Engineer: What is the target, and where is the site?

Analyst: It is a bacterial acylphosphatase, and a nanobody is modelled against one of its helices and the neighbouring strands. All structures and binding outcomes here are computed predictions, not measurements.

Engineer: The target sequence is: MERLAVRFTGLVQGVGFRMTAQAVAKDLRLTGWVRNEADGSVLMHVQGPPEVLARCLEQIPRKTFGRVDNAQSSPLPVERDETGFEIRH

The starting nanobody is: QVQLVETGGGLVQAGGSLRLSCAASGRLFSLLPVAWFRQAPGTEREFVALISFFGRTEYADSVKGRFVISRDNDKNMAYLQMNSLKSEDTAIYYCGATNSWHRDGYGNPDKYNYWGQGTQVTVSS

Folding the sequences together gives this model.
């Protein structure tokens, strides 16, 4: 069980990106949240098994209607008892 | 932190083969794209091959069809199988890893956060 902060840049706001990220994460039974940032990026916190996180990070850029130019990840402490994957505002 | 160590370099005759290994330490290696770069004297580091954390590969045009990159996440290893070696393949080979995926920047060494110390490959005629 690992947790990542992932910052996506590119054409990622105003294109349904957060909905795409939520759909991918839910399908993979991952937990966390995704939020638009004021600088035009999208920040995602996502938690699950490392191999499932890798699938998530592969699928989101392929499935988005936008365009991911960069995705930078950093480890986070695991959140105990987290459920679901939310879009935050 | 990820630490990387390359092995498998050496002297080989043109037309021969070598297999390079990149041993990694660190709990999140399976989540990092891994690349091989090479550097000949008087040049900048040159992209050779990339393997993503989900197994997608990319190659420099100069090595396509001759080199094969692979990884084994259970063993924290990446590999570069080099076949049909030529004198222009002589270089120090480095494995690198990054916590940043880039759509168009995989060939830029400045985008990689972790590097090994390198292993010398020398191809004699």

Numbering runs sequentially along each chain, without an antibody scheme. What does the nanobody mutation R103I, in CDR3, do?

Analyst: It is predicted to weaken binding. R103 lies against target R67 and D69, despite R67's like charge, and forms a backbone hydrogen bond with D69. The mutant has no reliable pose, so isoleucine's contacts are unknown.

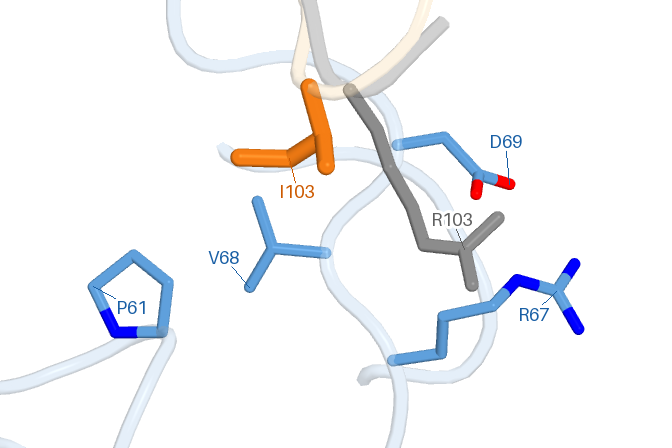
R103I is overlaid on the earlier pose, with the old side chain gray, the new one orange, and target P61, R67, V68 and D69 blue. Each close-up shows one of several predicted models, with close polar atoms joined by dashes; the text counts only contacts that most of the models share.

Engineer: And R27Q+R103K, in CDR1 and CDR3?

Analyst: Predicted affinity is lower. Glutamine cannot keep R27's salt bridge to target E2, while lysine preserves the charge at 103. With two mutations and an uncertain pose, neither can be singled out.

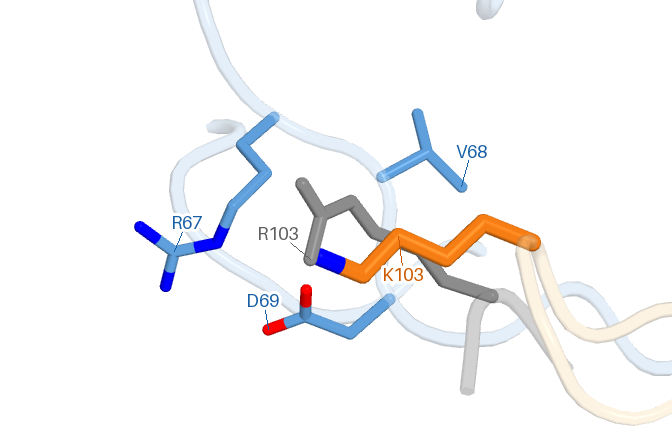
R103K is shown with target R67, V68 and D69.

Engineer: What about L28P+S100R, in the same loops?

Analyst: The pair is predicted to be harmful. L28 normally touches target E2 and P75, and S100 meets target Q72. Proline restricts the backbone and arginine adds bulk, but the mutant's placement is too doubtful to tell what matters.

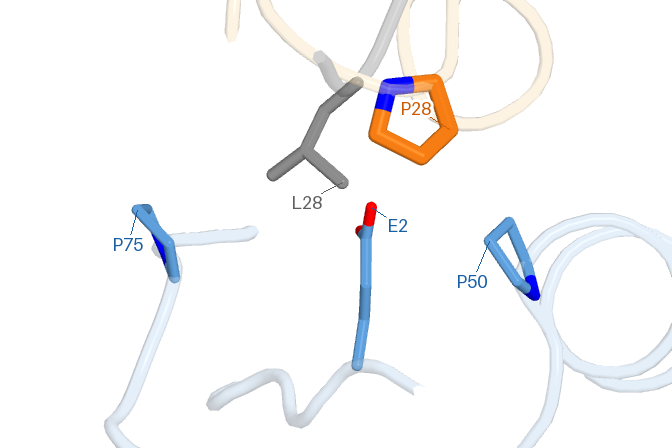
L28P appears beside target E2, P50 and P75.

Engineer: How does F53W in CDR2 fare?

Analyst: It is predicted to be harmless, with no gain. Both rings rest on A54 and L57 of the target helix, suggesting room for a larger aromatic. F53 stays.

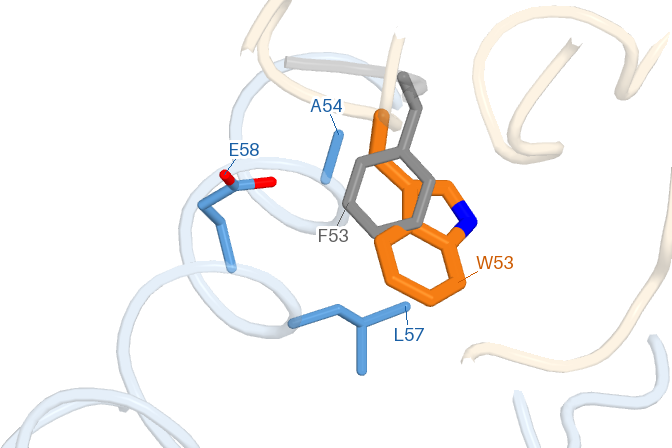
F53W faces target A54, L57 and E58.

Engineer: What happens with W101L in CDR3?

Analyst: Predicted affinity is far lower. W101 covers target V68, N70 and A71, and its backbone hydrogen bonds to the latter two. The mutant cannot be placed reliably; perhaps leucine is too small to hold the loop against that strand.

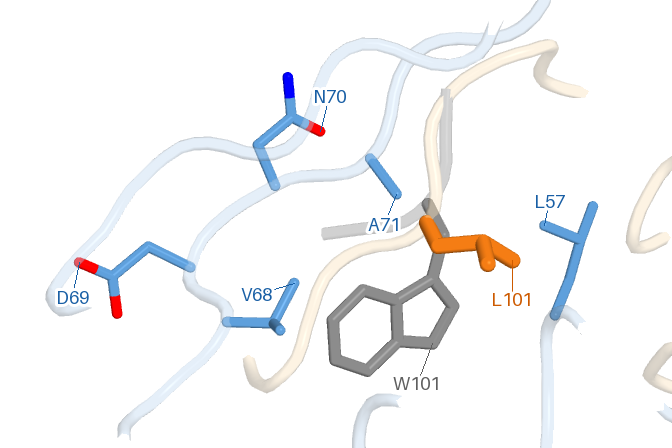
W101L is drawn with target L57, V68, N70 and A71.

Engineer: And L31I in CDR1, as part of L31I+R103W?

Analyst: That mutant is predicted to weaken binding. L31 sits in a hydrophobic patch of target L4, L53 and A54. Isoleucine's branching may fit poorly, but R103 is also replaced, and no dependable pose emerges.

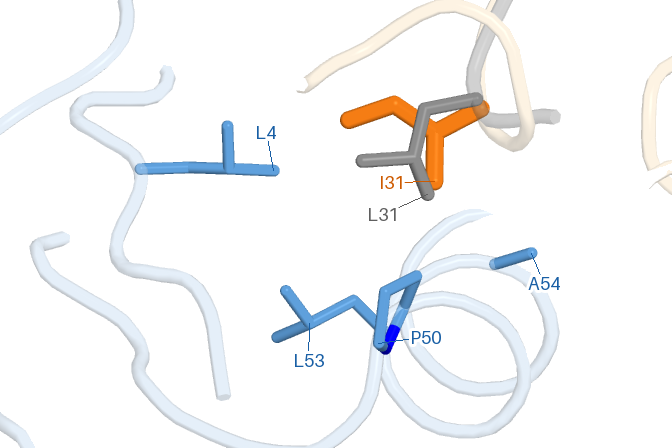
L31I sits by target L4, P50, L53 and A54.

Engineer: What do the new charges of F54K+R103D do in CDR2 and CDR3?

Analyst: They are predicted to be very damaging. F54 originally leans on target E58. Lysine there might attract that glutamate, while aspartate at 103 might repel target D69, but without a trustworthy pose both ideas are conjecture.

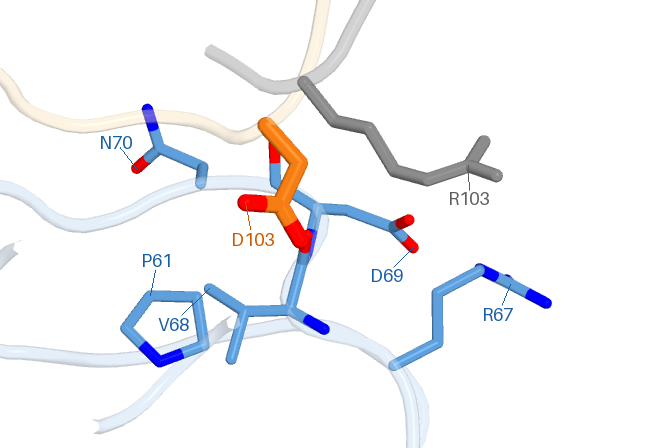
R103D is overlaid on the earlier pose near target R67, D69 and N70.

Engineer: How about F54M+S100G?

Analyst: This is predicted to be tolerated, without improvement. M54 touches target R55 as well as E58, whereas G100 only grazes target A71 and Q72. Binder W101 gains target P61 but loses its hydrogen bond to target N70. These changes may cancel, and neither mutation is kept.

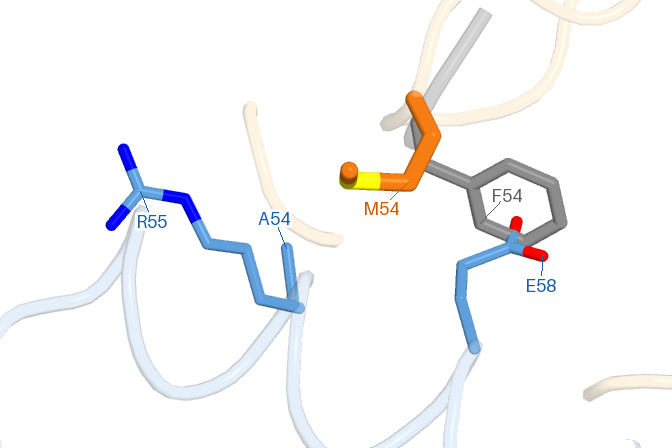
F54M is shown against target A54, R55 and E58.

Engineer: And F54I alone?

Analyst: Predicted affinity is about the same. Isoleucine keeps the contact with target E58. Binder R56 gains a salt bridge to that residue but also approaches target R62, a possibly offsetting repulsion. The start remains the best design so far.

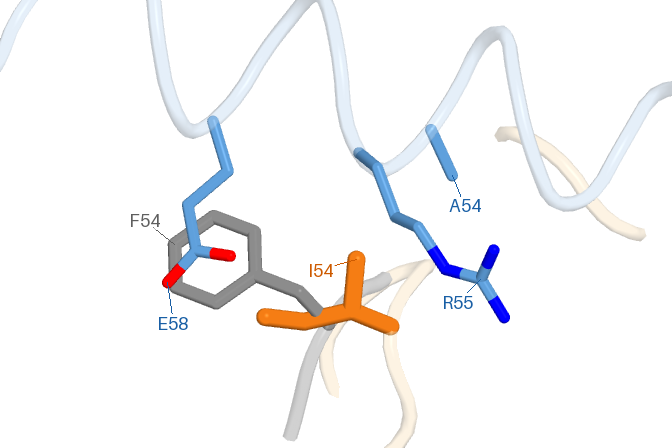
F54I is shown against target A54, R55 and E58.

Engineer: What does N99W do in CDR3?

Analyst: It is predicted to strengthen binding. Tryptophan keeps the backbone pairing with target S73 and trades asparagine's other hydrogen bonds there for packing against target S73 and P75. A broad ring against proline plausibly buries more nonpolar surface, outweighing the loss of binder W101's bond to target N70. This becomes the best design so far.

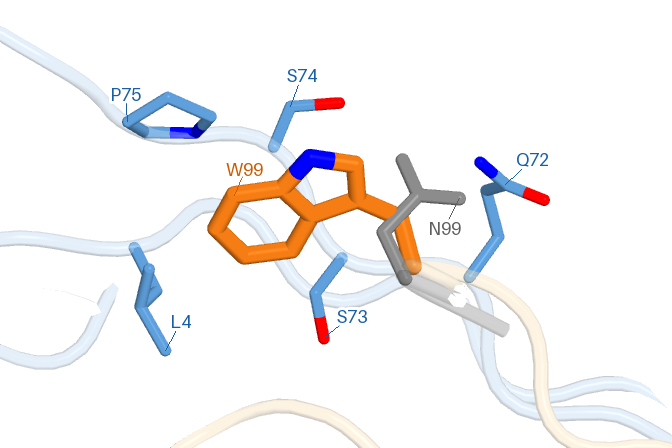
N99W lies beside target L4, S73 and P75.

Engineer: On that background, what about F53Y+H102Y, in CDR2 and CDR3?

Analyst: Together they are predicted to be helpful, and both carry forward. Y53 touches target A54 and L57, where F53 in the preceding design reaches only L57. Y102 still rests on target N70 without histidine's hydrogen bond. Binder W101 regains its bond to N70 and adds target P61, while binder F54 shifts from target E58 to R55. The credit cannot be divided between the tyrosines.

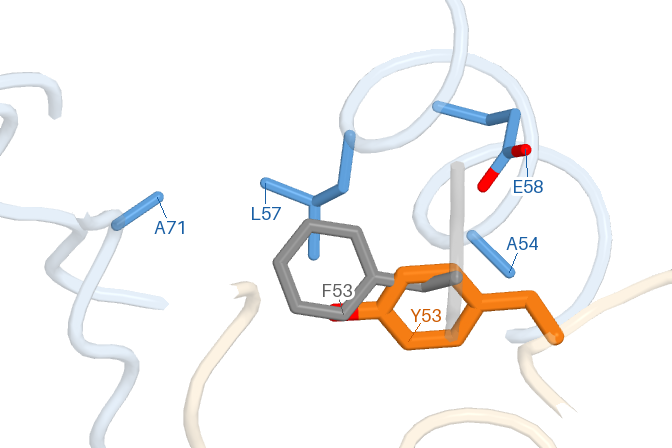
F53Y appears with target A54, L57, E58 and A71.

Engineer: What is the effect of L31P?

Analyst: It is predicted to be very harmful. Of leucine's target partners L4, L53 and A54, proline keeps only A54, and binder Y53 loses target L57. Proline probably cannot fill the hydrophobic patch and may also distort CDR1.

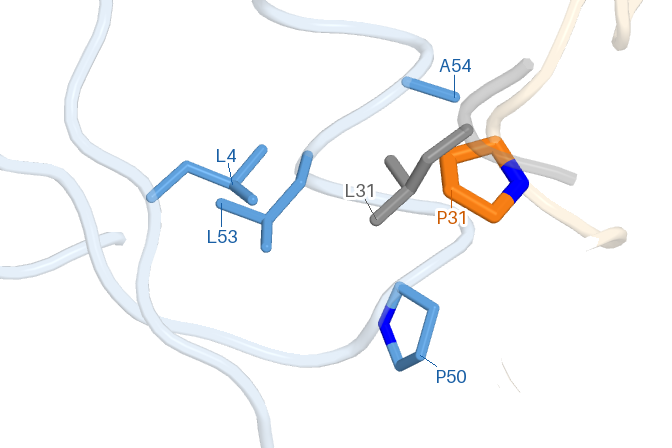
L31P is drawn with target L4, P50, L53 and A54.

Engineer: And R103Y?

Analyst: Predicted affinity drops sharply. In the best design so far, R103 makes a salt bridge and a backbone hydrogen bond with target D69, and bonds to the backbone of target V68. Tyrosine loses these and settles on target P61 and V68, which binder W101 gives up. The two rings seem to compete for one surface.

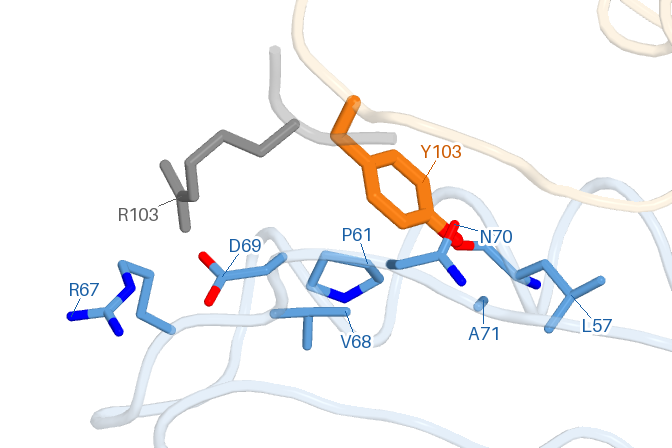
R103Y is shown among target P61, R67, V68 and D69.

Engineer: How does L31K compare with the best design so far?

Analyst: It is predicted to weaken binding greatly. No credible pose is available, but putting a charge where leucine meets target L4, L53 and A54 would likely be costly.

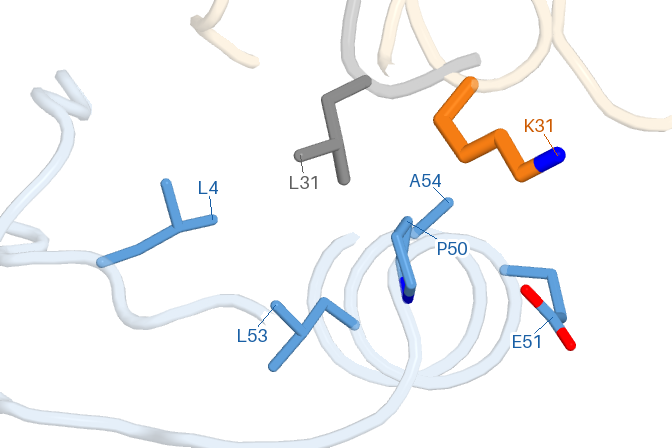
L31K appears near target L4, E51, L53 and A54.

Engineer: What about S100F+R103K, both in CDR3?

Analyst: The combination is predicted to be highly damaging. F100 touches target Q72 but lacks the hydroxyl for serine's hydrogen bond. K103 merely contacts target D69, without arginine's salt bridge or hydrogen bonds. Lost polar contacts at either position could contribute.

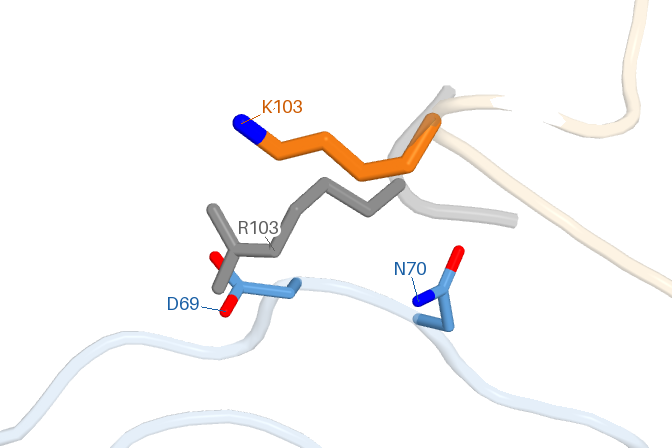
R103K is shown by target D69 and N70, with the old binder overlaid on the new pose.

Engineer: And S30A in CDR1?

Analyst: It is predicted to be advantageous and joins the best design so far. Serine and alanine both just brush target P50, E51 and A54, so direct contacts do not explain the gain. Binder Y53 adds a contact with target E58, possibly through a small shift in seating.

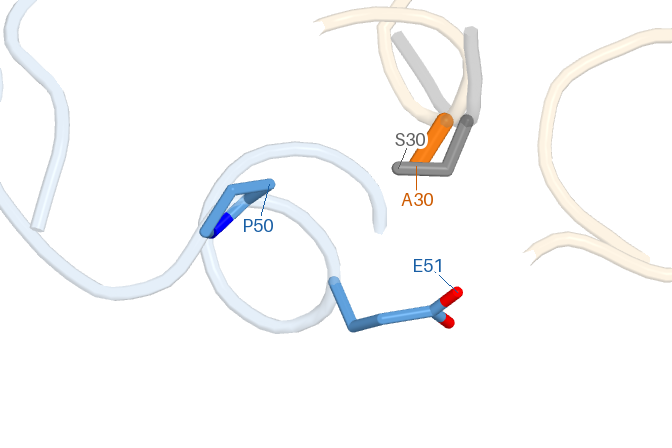
S30A lies near target P50 and E51.

Engineer: What if Y53F+W99N restores two starting residues?

Analyst: Predicted affinity is much lower. F53 keeps target L57 but loses A54 and E58. N99 retains the backbone pairing with target S73 without the ring's packing on S73 and P75. Binder S52 also loses a hydrogen bond to target E58. Either reversal may contribute.

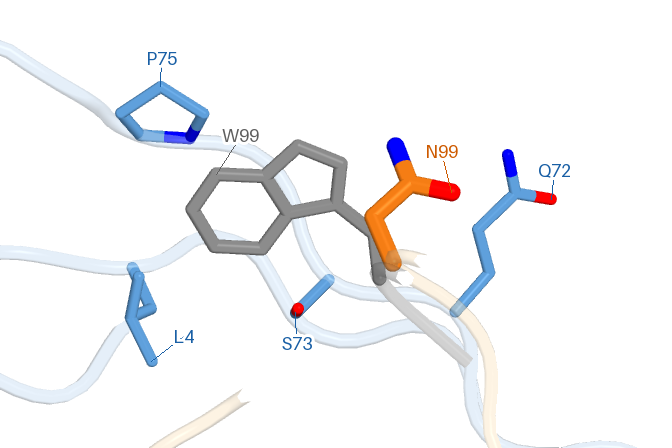
W99N is drawn with target L4, Q72, S73 and P75.

Engineer: And W99D by itself?

Analyst: That is predicted to be severely harmful. Backbone pairing with target S73 survives, but packing on target S73 and P75 disappears, as do the hydrogen bonds from binder S52 and S100. This supports a role for the ring, though the added charge may also hurt.

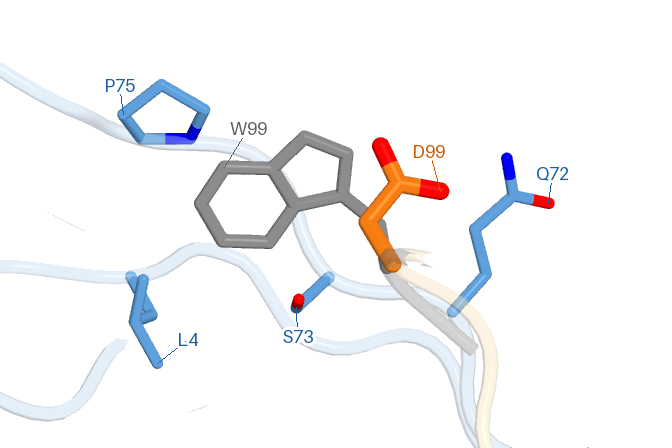
W99D is drawn with target L4, Q72, S73 and P75.

Engineer: What does R103K do alone?

Analyst: It is predicted to weaken binding. Lysine keeps the contacts with target R67 and D69, including the backbone bond, and avoids the close like charge. Binder S52 loses its bond to target E58, but the local contacts do not explain the preference for arginine.

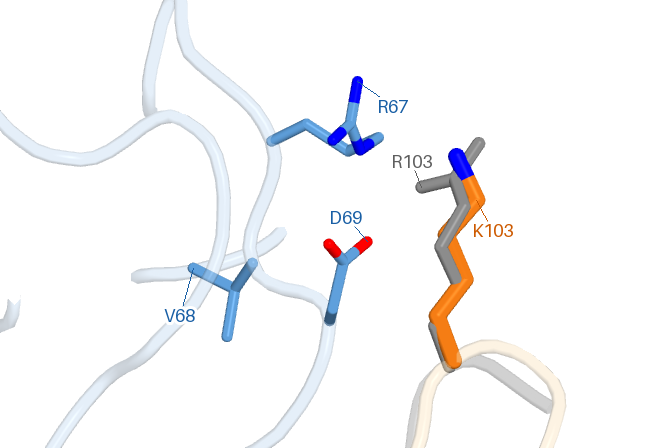
R103K appears beside target R67, V68 and D69.

Engineer: Which design is best overall?

Analyst: It carries S30A+F53Y+N99W+H102Y, with a confidently modelled interface and far higher predicted affinity than the start. Its sequence is: QVQLVETGGGLVQAGGSLRLSCAASGRLFALLPVAWFRQAPGTEREFVALISYFGRTEYADSVKGRFVISRDNDKNMAYLQMNSLKSEDTAIYYCGATWSWYRDGYGNPDKYNYWGQGTQVTVSS

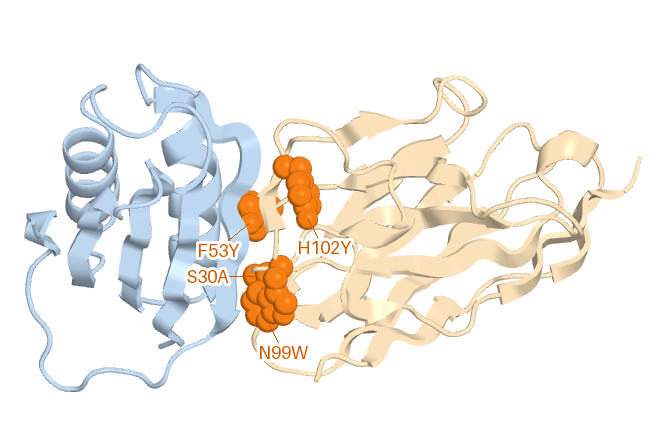
The final complex shows the target in pale blue, the binder in pale orange and the mutated side chains as orange spheres.

Engineer: So what does this target want from a binder?

Analyst: The predictions favor a CDR3 whose backbone pairs with target D69, A71 and S73. It carries tryptophan at 99 against target P75, tryptophan at 101 over target P61, V68 and N70, and arginine at 103 beside target D69. Toward the helix, they favor leucine at binder 31 in the hydrophobic patch and an aromatic at 53. The tyrosines at 53 and 102 are supported as a pair, alanine is preferred to serine at 30, and 54 accepts other hydrophobic side chains. They argue against proline or lysine at 31, small polar residues at 99, leucine at 101, and replacing R103, even with lysine.